Engineer: A leucine on a helix, just ahead of a short glycine-containing loop, stands out at this site. The target is a helix-turn-helix domain-containing protein from Eubacteriales, possibly just one domain of it: MSAHELVKRIRLSLGLSQMAFAQQMHVSFSTISRWENGHAQPNRLAIITLIDLCQKEQTCLELLPDLQVLSGNKSILS

The starting binder is an antibody Fv, numbered sequentially along each chain: VH: QVQLQQSGAEVKKPGESLKISCKGSGYSFTNYFFGWVRQMPGKGLEWMGIIYLEFDIIRYSPSFQGQVTISADKSISTAYMQWSSLKASDTAMYYCARISIEEDPEIENDYTIGFDIWGQGTMVTVSS VL: DIQMTQSPSTLSASVGDRVTITCRASQSIGRNLAWYQQKPGKAPKLLIYQASTLQSGVPSRFSGSESGTEFTLTISSLQPDDFATYYCQQYNLRSQTFGQGTKLEIK

The two are predicted to dock like this:
Amino acid sequence: MSAHELVKRIRLSLGLSQMAFAQQMHVSFSTISRWENGHAQPNRLAIITLIDLCQKEQTCLELLPDLQVLSGNKSILS
Amino acid sequence: QVQLQQSGAEVKKPGESLKISCKGSGYSFTNYFFGWVRQMPGKGLEWMGIIYLEFDIIRYSPSFQGQVTISADKSISTAYMQWSSLKASDTAMYYCARISIEEDPEIENDYTIGFDIWGQGTMVTVSS
Amino acid sequence: DIQMTQSPSTLSASVGDRVTITCRASQSIGRNLAWYQQKPGKAPKLLIYQASTLQSGVPSRFSGSESGTEFTLTISSLQPDDFATYYCQQYNLRSQTFGQGTKLEIK
């Protein structure tokens, strides 16, 4: 699953607007928009924050392996 | 034209199962949330739940959690609602509706337009 | 849960009147409020979203406003086609709560 699909799927599963999600991710609205349209990639810290949100909310736990691959195997952030 | 076509009226007895449908026509149907809304005879509107078809993300109203099942088949642009065992109190009009969300980069915000397209409704009557 | 308290429950008015319908949220919802019109035997129709933005094709005599958690639908000059039931709705991706409705009747 691509990074932009993972981010969007997690946000929608949490029931958050892009603005509300940006606030929880501690990034700008435009950063969320760029992640979700594929114009930027979440960095390792953002991926860890996504993992923490999924665990805290007990939501999208089936996506944790995909997030761990993005965060742990190689630097996939350009 | 984006349209939502619902399945026909149903007359059922208590304890019977039922699955009703809402079929969308037009492009980008899977890029929207679709909601189910109940209206009991002479009463107001009650949201039942929503589904984002592309990812099968489902949210139920607390009042309807465990009472109905919302699902979809995105290959035919169709959302469903299902009861395993109908009650007389399930007698109502059931609407499906599309929820549109728009992004506005100028104000750095996104917003929900609300239910902008509605199906014609499915009347469900449950009586002995 | 967010509750929406709509008033009045019934409103009698004449063609040409200015009418207002009020909806109050039990907590802050920002501008995430829509107004719908419903005629007997028909599906609701979206009039206003984001508290004050007019949906395409809706006559300009309809307007919406907000102050804190209080939201108002205004019809500046009532027309025969406007006799219907009106609902407010708060919405986000987690919940969509409707007010109980206001029936607008001909006097």

Analyst: That leucine is target L12, surrounded by heavy-chain F33, Y52, F55 and I57. Light-chain L93 and R94 meet the target loop at G15, while heavy-chain CDR-H3 reaches target Q18, M19 and F29. All structures and changes in binding here are computed, with nothing measured.

Engineer: What happens with heavy-chain F55S and I57K plus light-chain L93R?

Analyst: Predicted binding is weaker. The original F55 and I57, in CDR-H2, cover target L12, and L93, in CDR-L3, rests on target G15. The variant has no reliable pose. Making these hydrophobic contacts polar may be costly, but the effects cannot be separated.

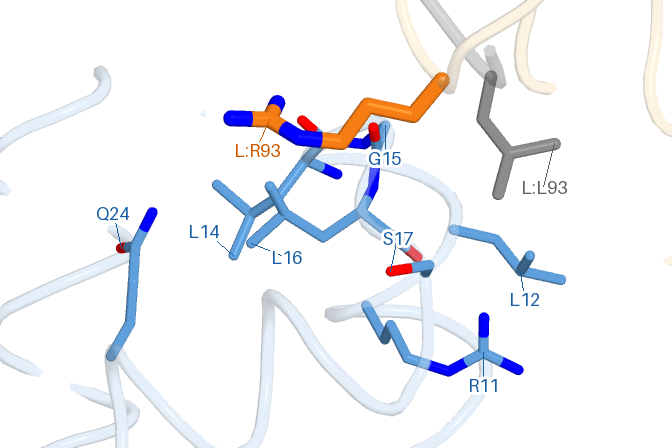
Light-chain L93R, with the variant laid onto the earlier pose, showing the old side chain in gray, the new in orange and target residues including L12, G15 and L16 in blue. Dashes in these pictures mark polar contacts in a single prediction; some don't hold up in repeat predictions, and the text doesn't count them.

Engineer: And heavy-chain I107R, in CDR-H3?

Analyst: This is expected to be a stronger binder, and it becomes the baseline. Neither side chain touches the target consistently, so contacts do not explain the gain.

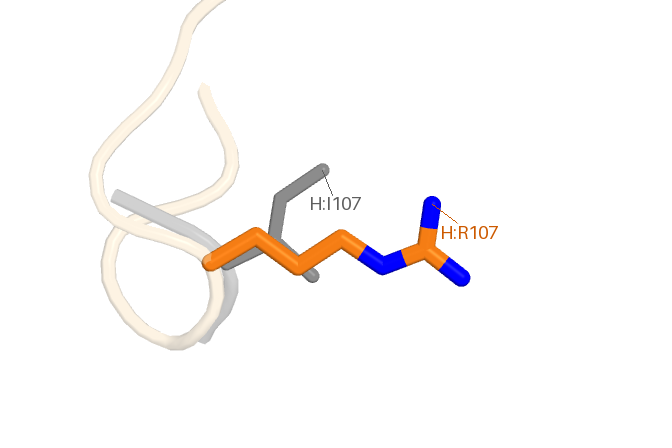
Heavy-chain I107R, with no target residue near enough to draw.

Engineer: What does light-chain L93R do alone?

Analyst: Predicted binding is much weaker. Leucine lies against target G15, whereas arginine leaves the pose uncertain. Glycine exposes mostly backbone, probably a poor resting place for a long, charged side chain.

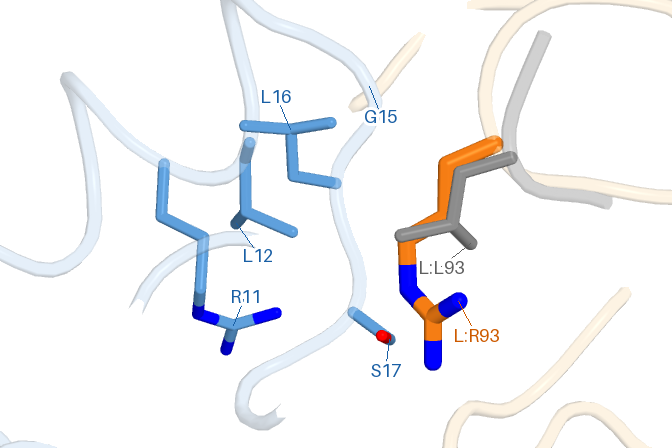
Light-chain L93R near target L12, G15, L16 and S17.

Engineer: How about heavy-chain E103H, in CDR-H3?

Analyst: A much weaker binder is expected. The glutamate hydrogen-bonds to target Q18 and S33, and with histidine no dependable pose emerges. The ring may be unable to reproduce the carboxylate's reach and bonding geometry.

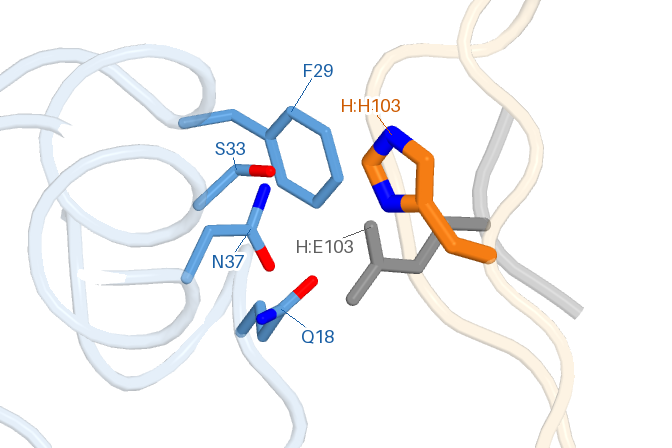
Heavy-chain E103H near target Q18, F29, S33 and N37.

Engineer: What comes of heavy-chain F33W, in CDR-H1?

Analyst: Predicted binding is stronger, so the replacement joins the baseline. Both rings touch target L12, and the larger one plausibly covers it better. Light-chain R94 also gains contact with target L16 and a salt bridge to target E57. Heavy-chain E54 no longer sits near the like-charged target E5, although hydrogen bonds from heavy-chain R59 to target L12 and from heavy-chain E103 to target Q18 disappear.

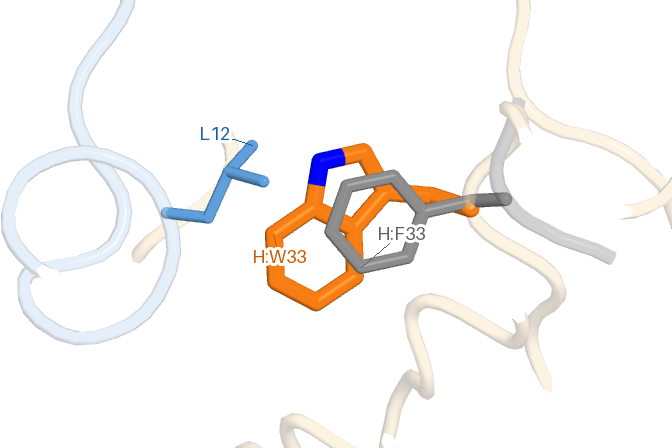
Heavy-chain F33W beside target L12.

Engineer: What about light-chain R94I, in CDR-L3?

Analyst: The variant is expected to be a weaker binder. Isoleucine keeps the contact with target G15 but loses the L14 backbone hydrogen bond, the L16 contact and the E57 salt bridge. This spot seems to need a side chain that can donate a hydrogen bond.

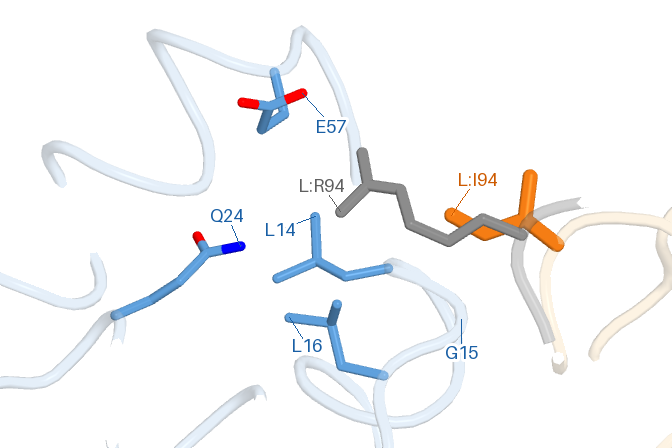
Light-chain R94I near target L14, G15, L16 and E57.

Engineer: Suppose heavy-chain R59K and D110S come with light-chain L93Q.

Analyst: Predicted binding is far weaker. In the baseline, R59 hydrogen-bonds to the backbone of target S13 and L14, D110 bonds to that of Q18 and M19, and L93 touches G15. The variant cannot be placed with confidence, and no single replacement can be blamed.

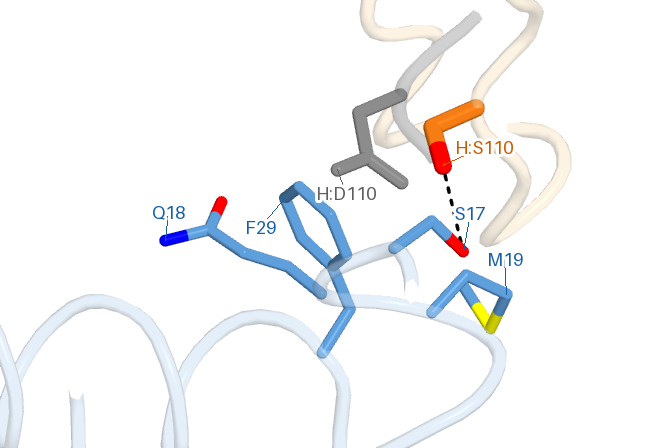
Heavy-chain D110S near target S17, Q18, M19 and F29.

Engineer: And heavy-chain F55W and I57W with light-chain L93V?

Analyst: That combination is expected to be a much weaker binder. F55 and I57 lie along the target helix, sharing R9 and L12, while L93 meets G15. The new pose is unreliable. Neighboring tryptophans might crowd the helix, though the shorter valine could also contribute.

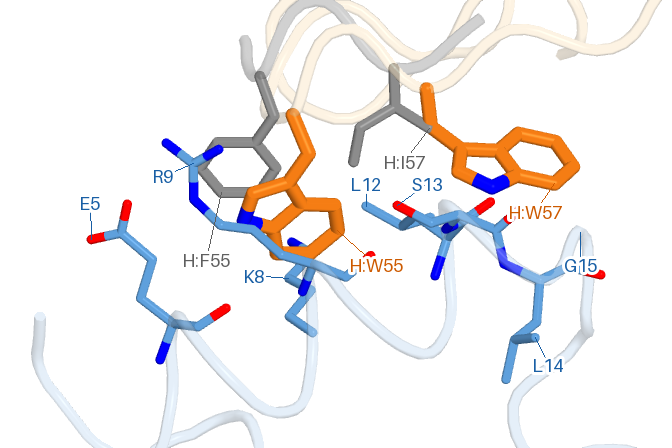
Heavy-chain F55W and I57W, with the variant laid onto the earlier pose, near target K8, R9, L12 and S13.

Engineer: How does heavy-chain Y52M fare, in CDR-H2?

Analyst: Predicted binding is much weaker. Tyrosine touches target K8 and L12 and hydrogen-bonds to K8, while methionine retains only L12. Other heavy-chain contacts fall away, and new light-chain contacts with the target loop apparently do not compensate. Both the ring and its hydroxyl may matter.

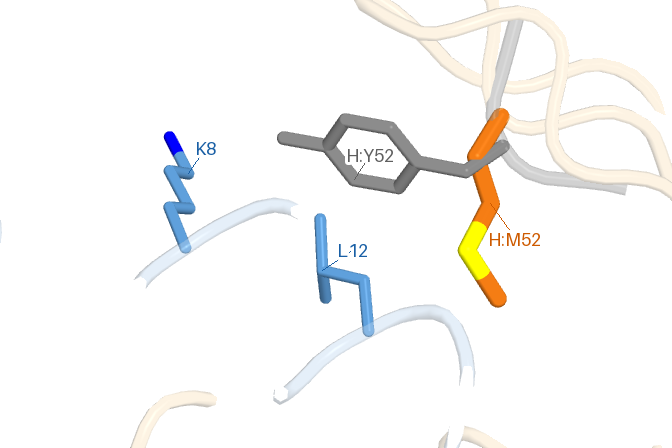
Heavy-chain Y52M beside target K8 and L12.

Engineer: What does heavy-chain E108L do in CDR-H3?

Analyst: Predicted binding is about the same, so the baseline stands. Leucine still lies against target F29 but loses the hydrogen bond to the S30 backbone. That bond may be worth little, or greasier contact may offset it.

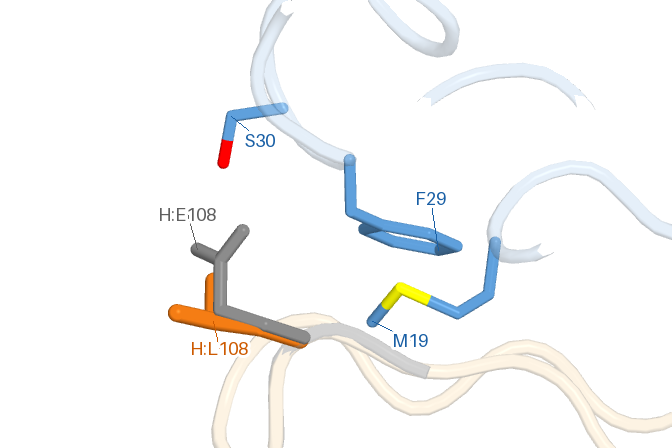
Heavy-chain E108L near target M19, F29 and S30.

Engineer: And heavy-chain D110S by itself, in the same loop?

Analyst: Little change in binding is expected, and it is not adopted. Serine keeps the hydrogen bond to the target M19 backbone but gives up Q18 and F29. Heavy-chain E103 gains bonds to target R11 and Q18, perhaps compensating. This replacement alone therefore does not explain the result with R59K and L93Q.

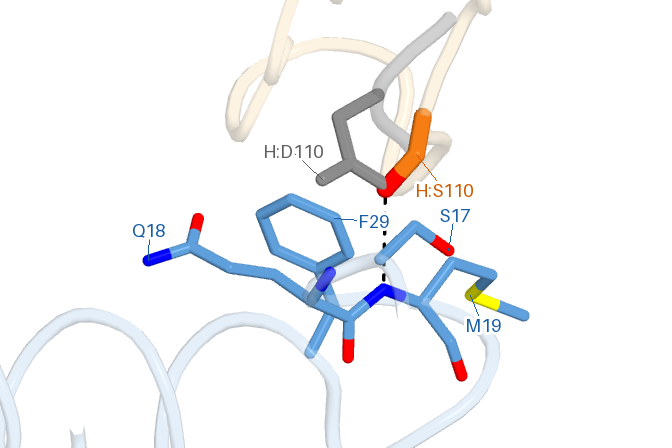
Heavy-chain D110S alone, near target S17, Q18, M19 and F29.

Engineer: What about heavy-chain R59F, in CDR-H2?

Analyst: It is expected to be a stronger binder and becomes the baseline. Arginine's hydrogen bonds to the target S13 and L14 backbone give way to a ring resting on S13 and G15. A flat, uncharged face may suit this end of the helix better. Light-chain R94 loses its salt bridge to target E57, suggesting that the bridge is dispensable.

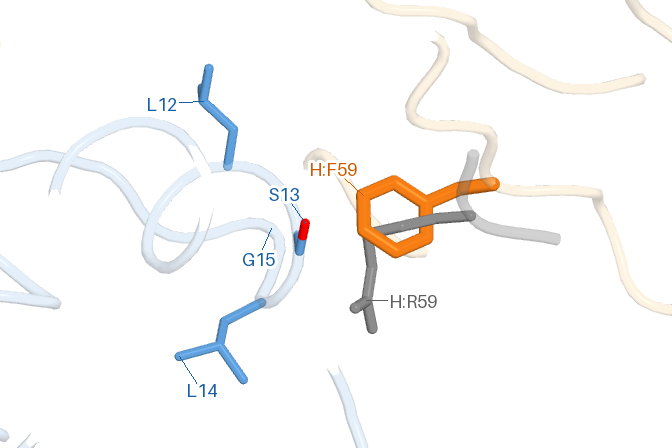
Heavy-chain R59F beside target L12, S13, L14 and G15.

Engineer: What if the replacement is heavy-chain D110L?

Analyst: Predicted binding is far weaker. Leucine touches only target Q18, losing S17, F29 and the hydrogen bonds to the Q18 and M19 backbone. Some CDR-H2 contacts go too. Since serine is tolerated, the position seems to need a small hydrogen-bonding group more than a charge.

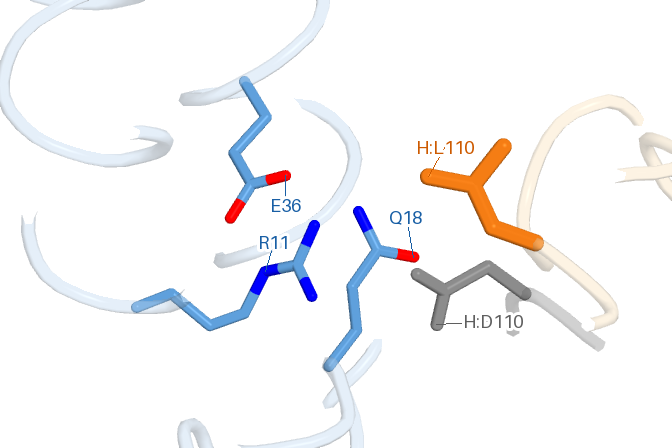
Heavy-chain D110L, with the old binder laid onto the new pose, near target R11, Q18 and E36.

Engineer: How about heavy-chain T112E, in CDR-H3?

Analyst: A weaker binder is expected. Neither residue makes lasting contact with the target. Heavy-chain F59 loses touch with target S13, but the cause of the decline is unclear.

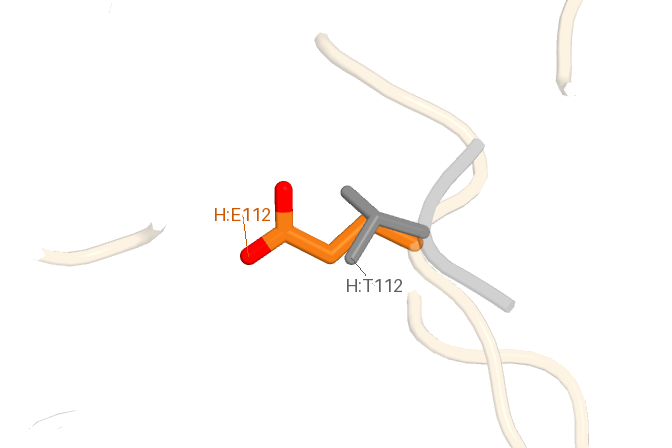
Heavy-chain T112E, with no target residue within drawing range.

Engineer: And heavy-chain I58T, in CDR-H2?

Analyst: Predicted binding is essentially unchanged, and the baseline stays. Neither side chain engages the target. Heavy-chain F59 loses target S13 here too, so that loss alone is unlikely to explain T112E.

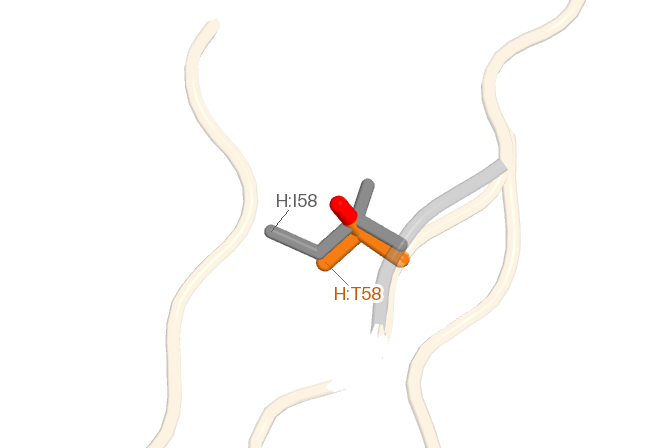
Heavy-chain I58T, with no target residue close enough to show.

Engineer: What follows from heavy-chain N109V, in CDR-H3?

Analyst: The variant is expected to bind about as well and is not kept. Valine touches target M19 just as asparagine does, and heavy-chain E108 gains a hydrogen bond to the target F29 backbone. The amide appears unnecessary.

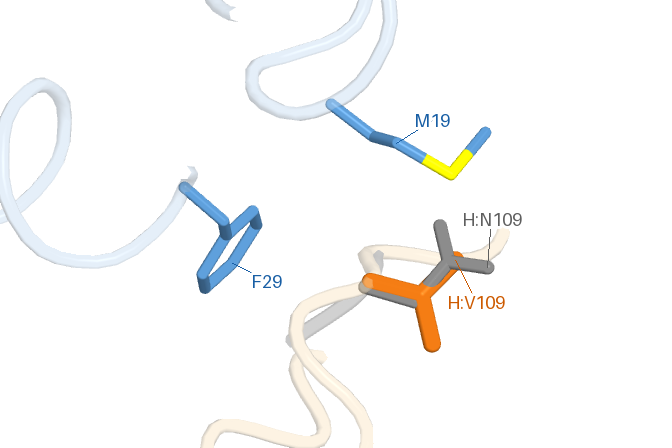
Heavy-chain N109V near target M19 and F29.

Engineer: What about light-chain L93F?

Analyst: Predicted binding stays much the same, so leucine remains. Phenylalanine keeps target G15 and also reaches L16. Set against the arginine result, this suggests that the position accepts hydrophobic bulk more readily than positive charge.

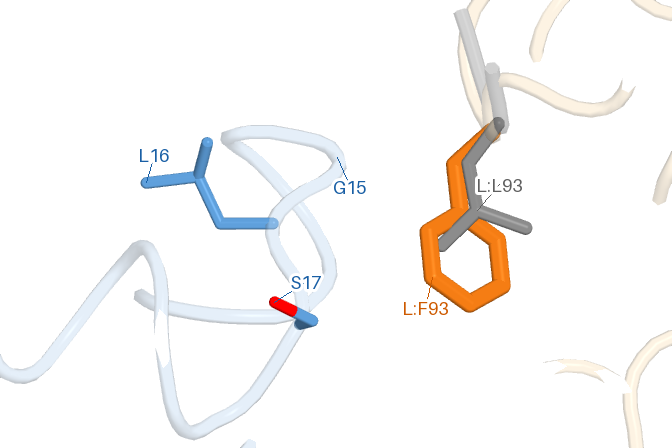
Light-chain L93F beside target G15, L16 and S17.

Engineer: And heavy-chain L53P, D56S and I99L together?

Analyst: Predicted binding is stronger, and all three are kept. Positions 53 and 56 lie in CDR-H2 and 99 in CDR-H3, none steadily touching the target before or after. Heavy-chain Y52 gains contact with target K8, while heavy-chain E108 loses its bond to target S30. Altered loop shape is a possible cause, but no replacement can be credited individually.

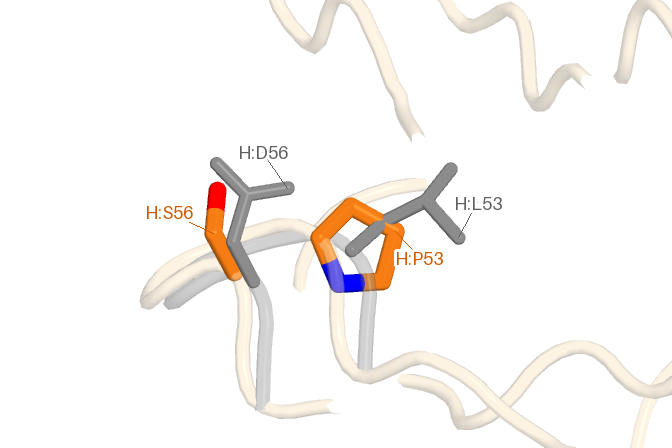
Heavy-chain L53P and D56S, with no target residue near enough to draw.

Engineer: Which design comes out best overall?

Analyst: That last variant, with heavy-chain F33W, L53P, D56S, R59F, I99L and I107R and an unchanged light chain. Its modelled interface is confident, and it is expected to be a much stronger binder than the start. Its sequence is: VH: QVQLQQSGAEVKKPGESLKISCKGSGYSFTNYWFGWVRQMPGKGLEWMGIIYPEFSIIFYSPSFQGQVTISADKSISTAYMQWSSLKASDTAMYYCARLSIEEDPERENDYTIGFDIWGQGTMVTVSS VL: DIQMTQSPSTLSASVGDRVTITCRASQSIGRNLAWYQQKPGKAPKLLIYQASTLQSGVPSRFSGSESGTEFTLTISSLQPDDFATYYCQQYNLRSQTFGQGTKLEIK

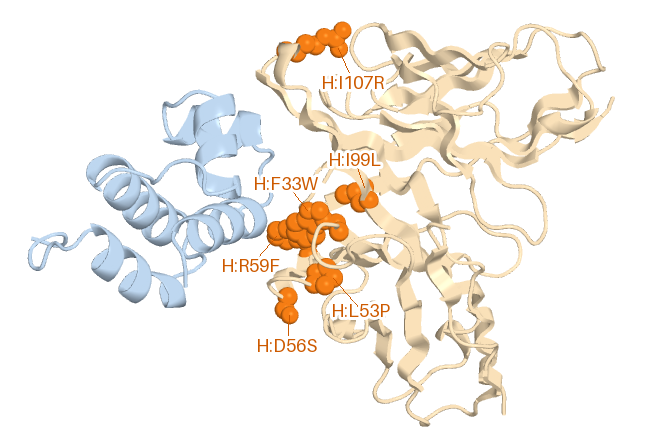
The whole final complex, with the target pale blue, the binder pale orange and side chains that differ from the start as orange spheres.

Engineer: So what does this target want from a binder?

Analyst: The predictions favor an aromatic and hydrophobic cover over target L12, with heavy-chain W33, F55 and I57, and Y52 also bonding to target K8. At the target loop, they favor heavy-chain F59 against S13 and G15, leucine or phenylalanine at light-chain 93, and light-chain R94 bonding to the L14 backbone. Near target Q18 and M19, they favor a small polar side chain at heavy-chain 110 and glutamate over histidine at 103, while 108 and 109 tolerate hydrophobic replacements.

They argue against arginine at light-chain 93, isoleucine at light-chain 94, and heavy-chain methionine at 52, leucine at 110 or glutamate at 112. Polar residues or paired tryptophans at heavy-chain 55 and 57 also look unfavorable, though that evidence comes only from combined replacements.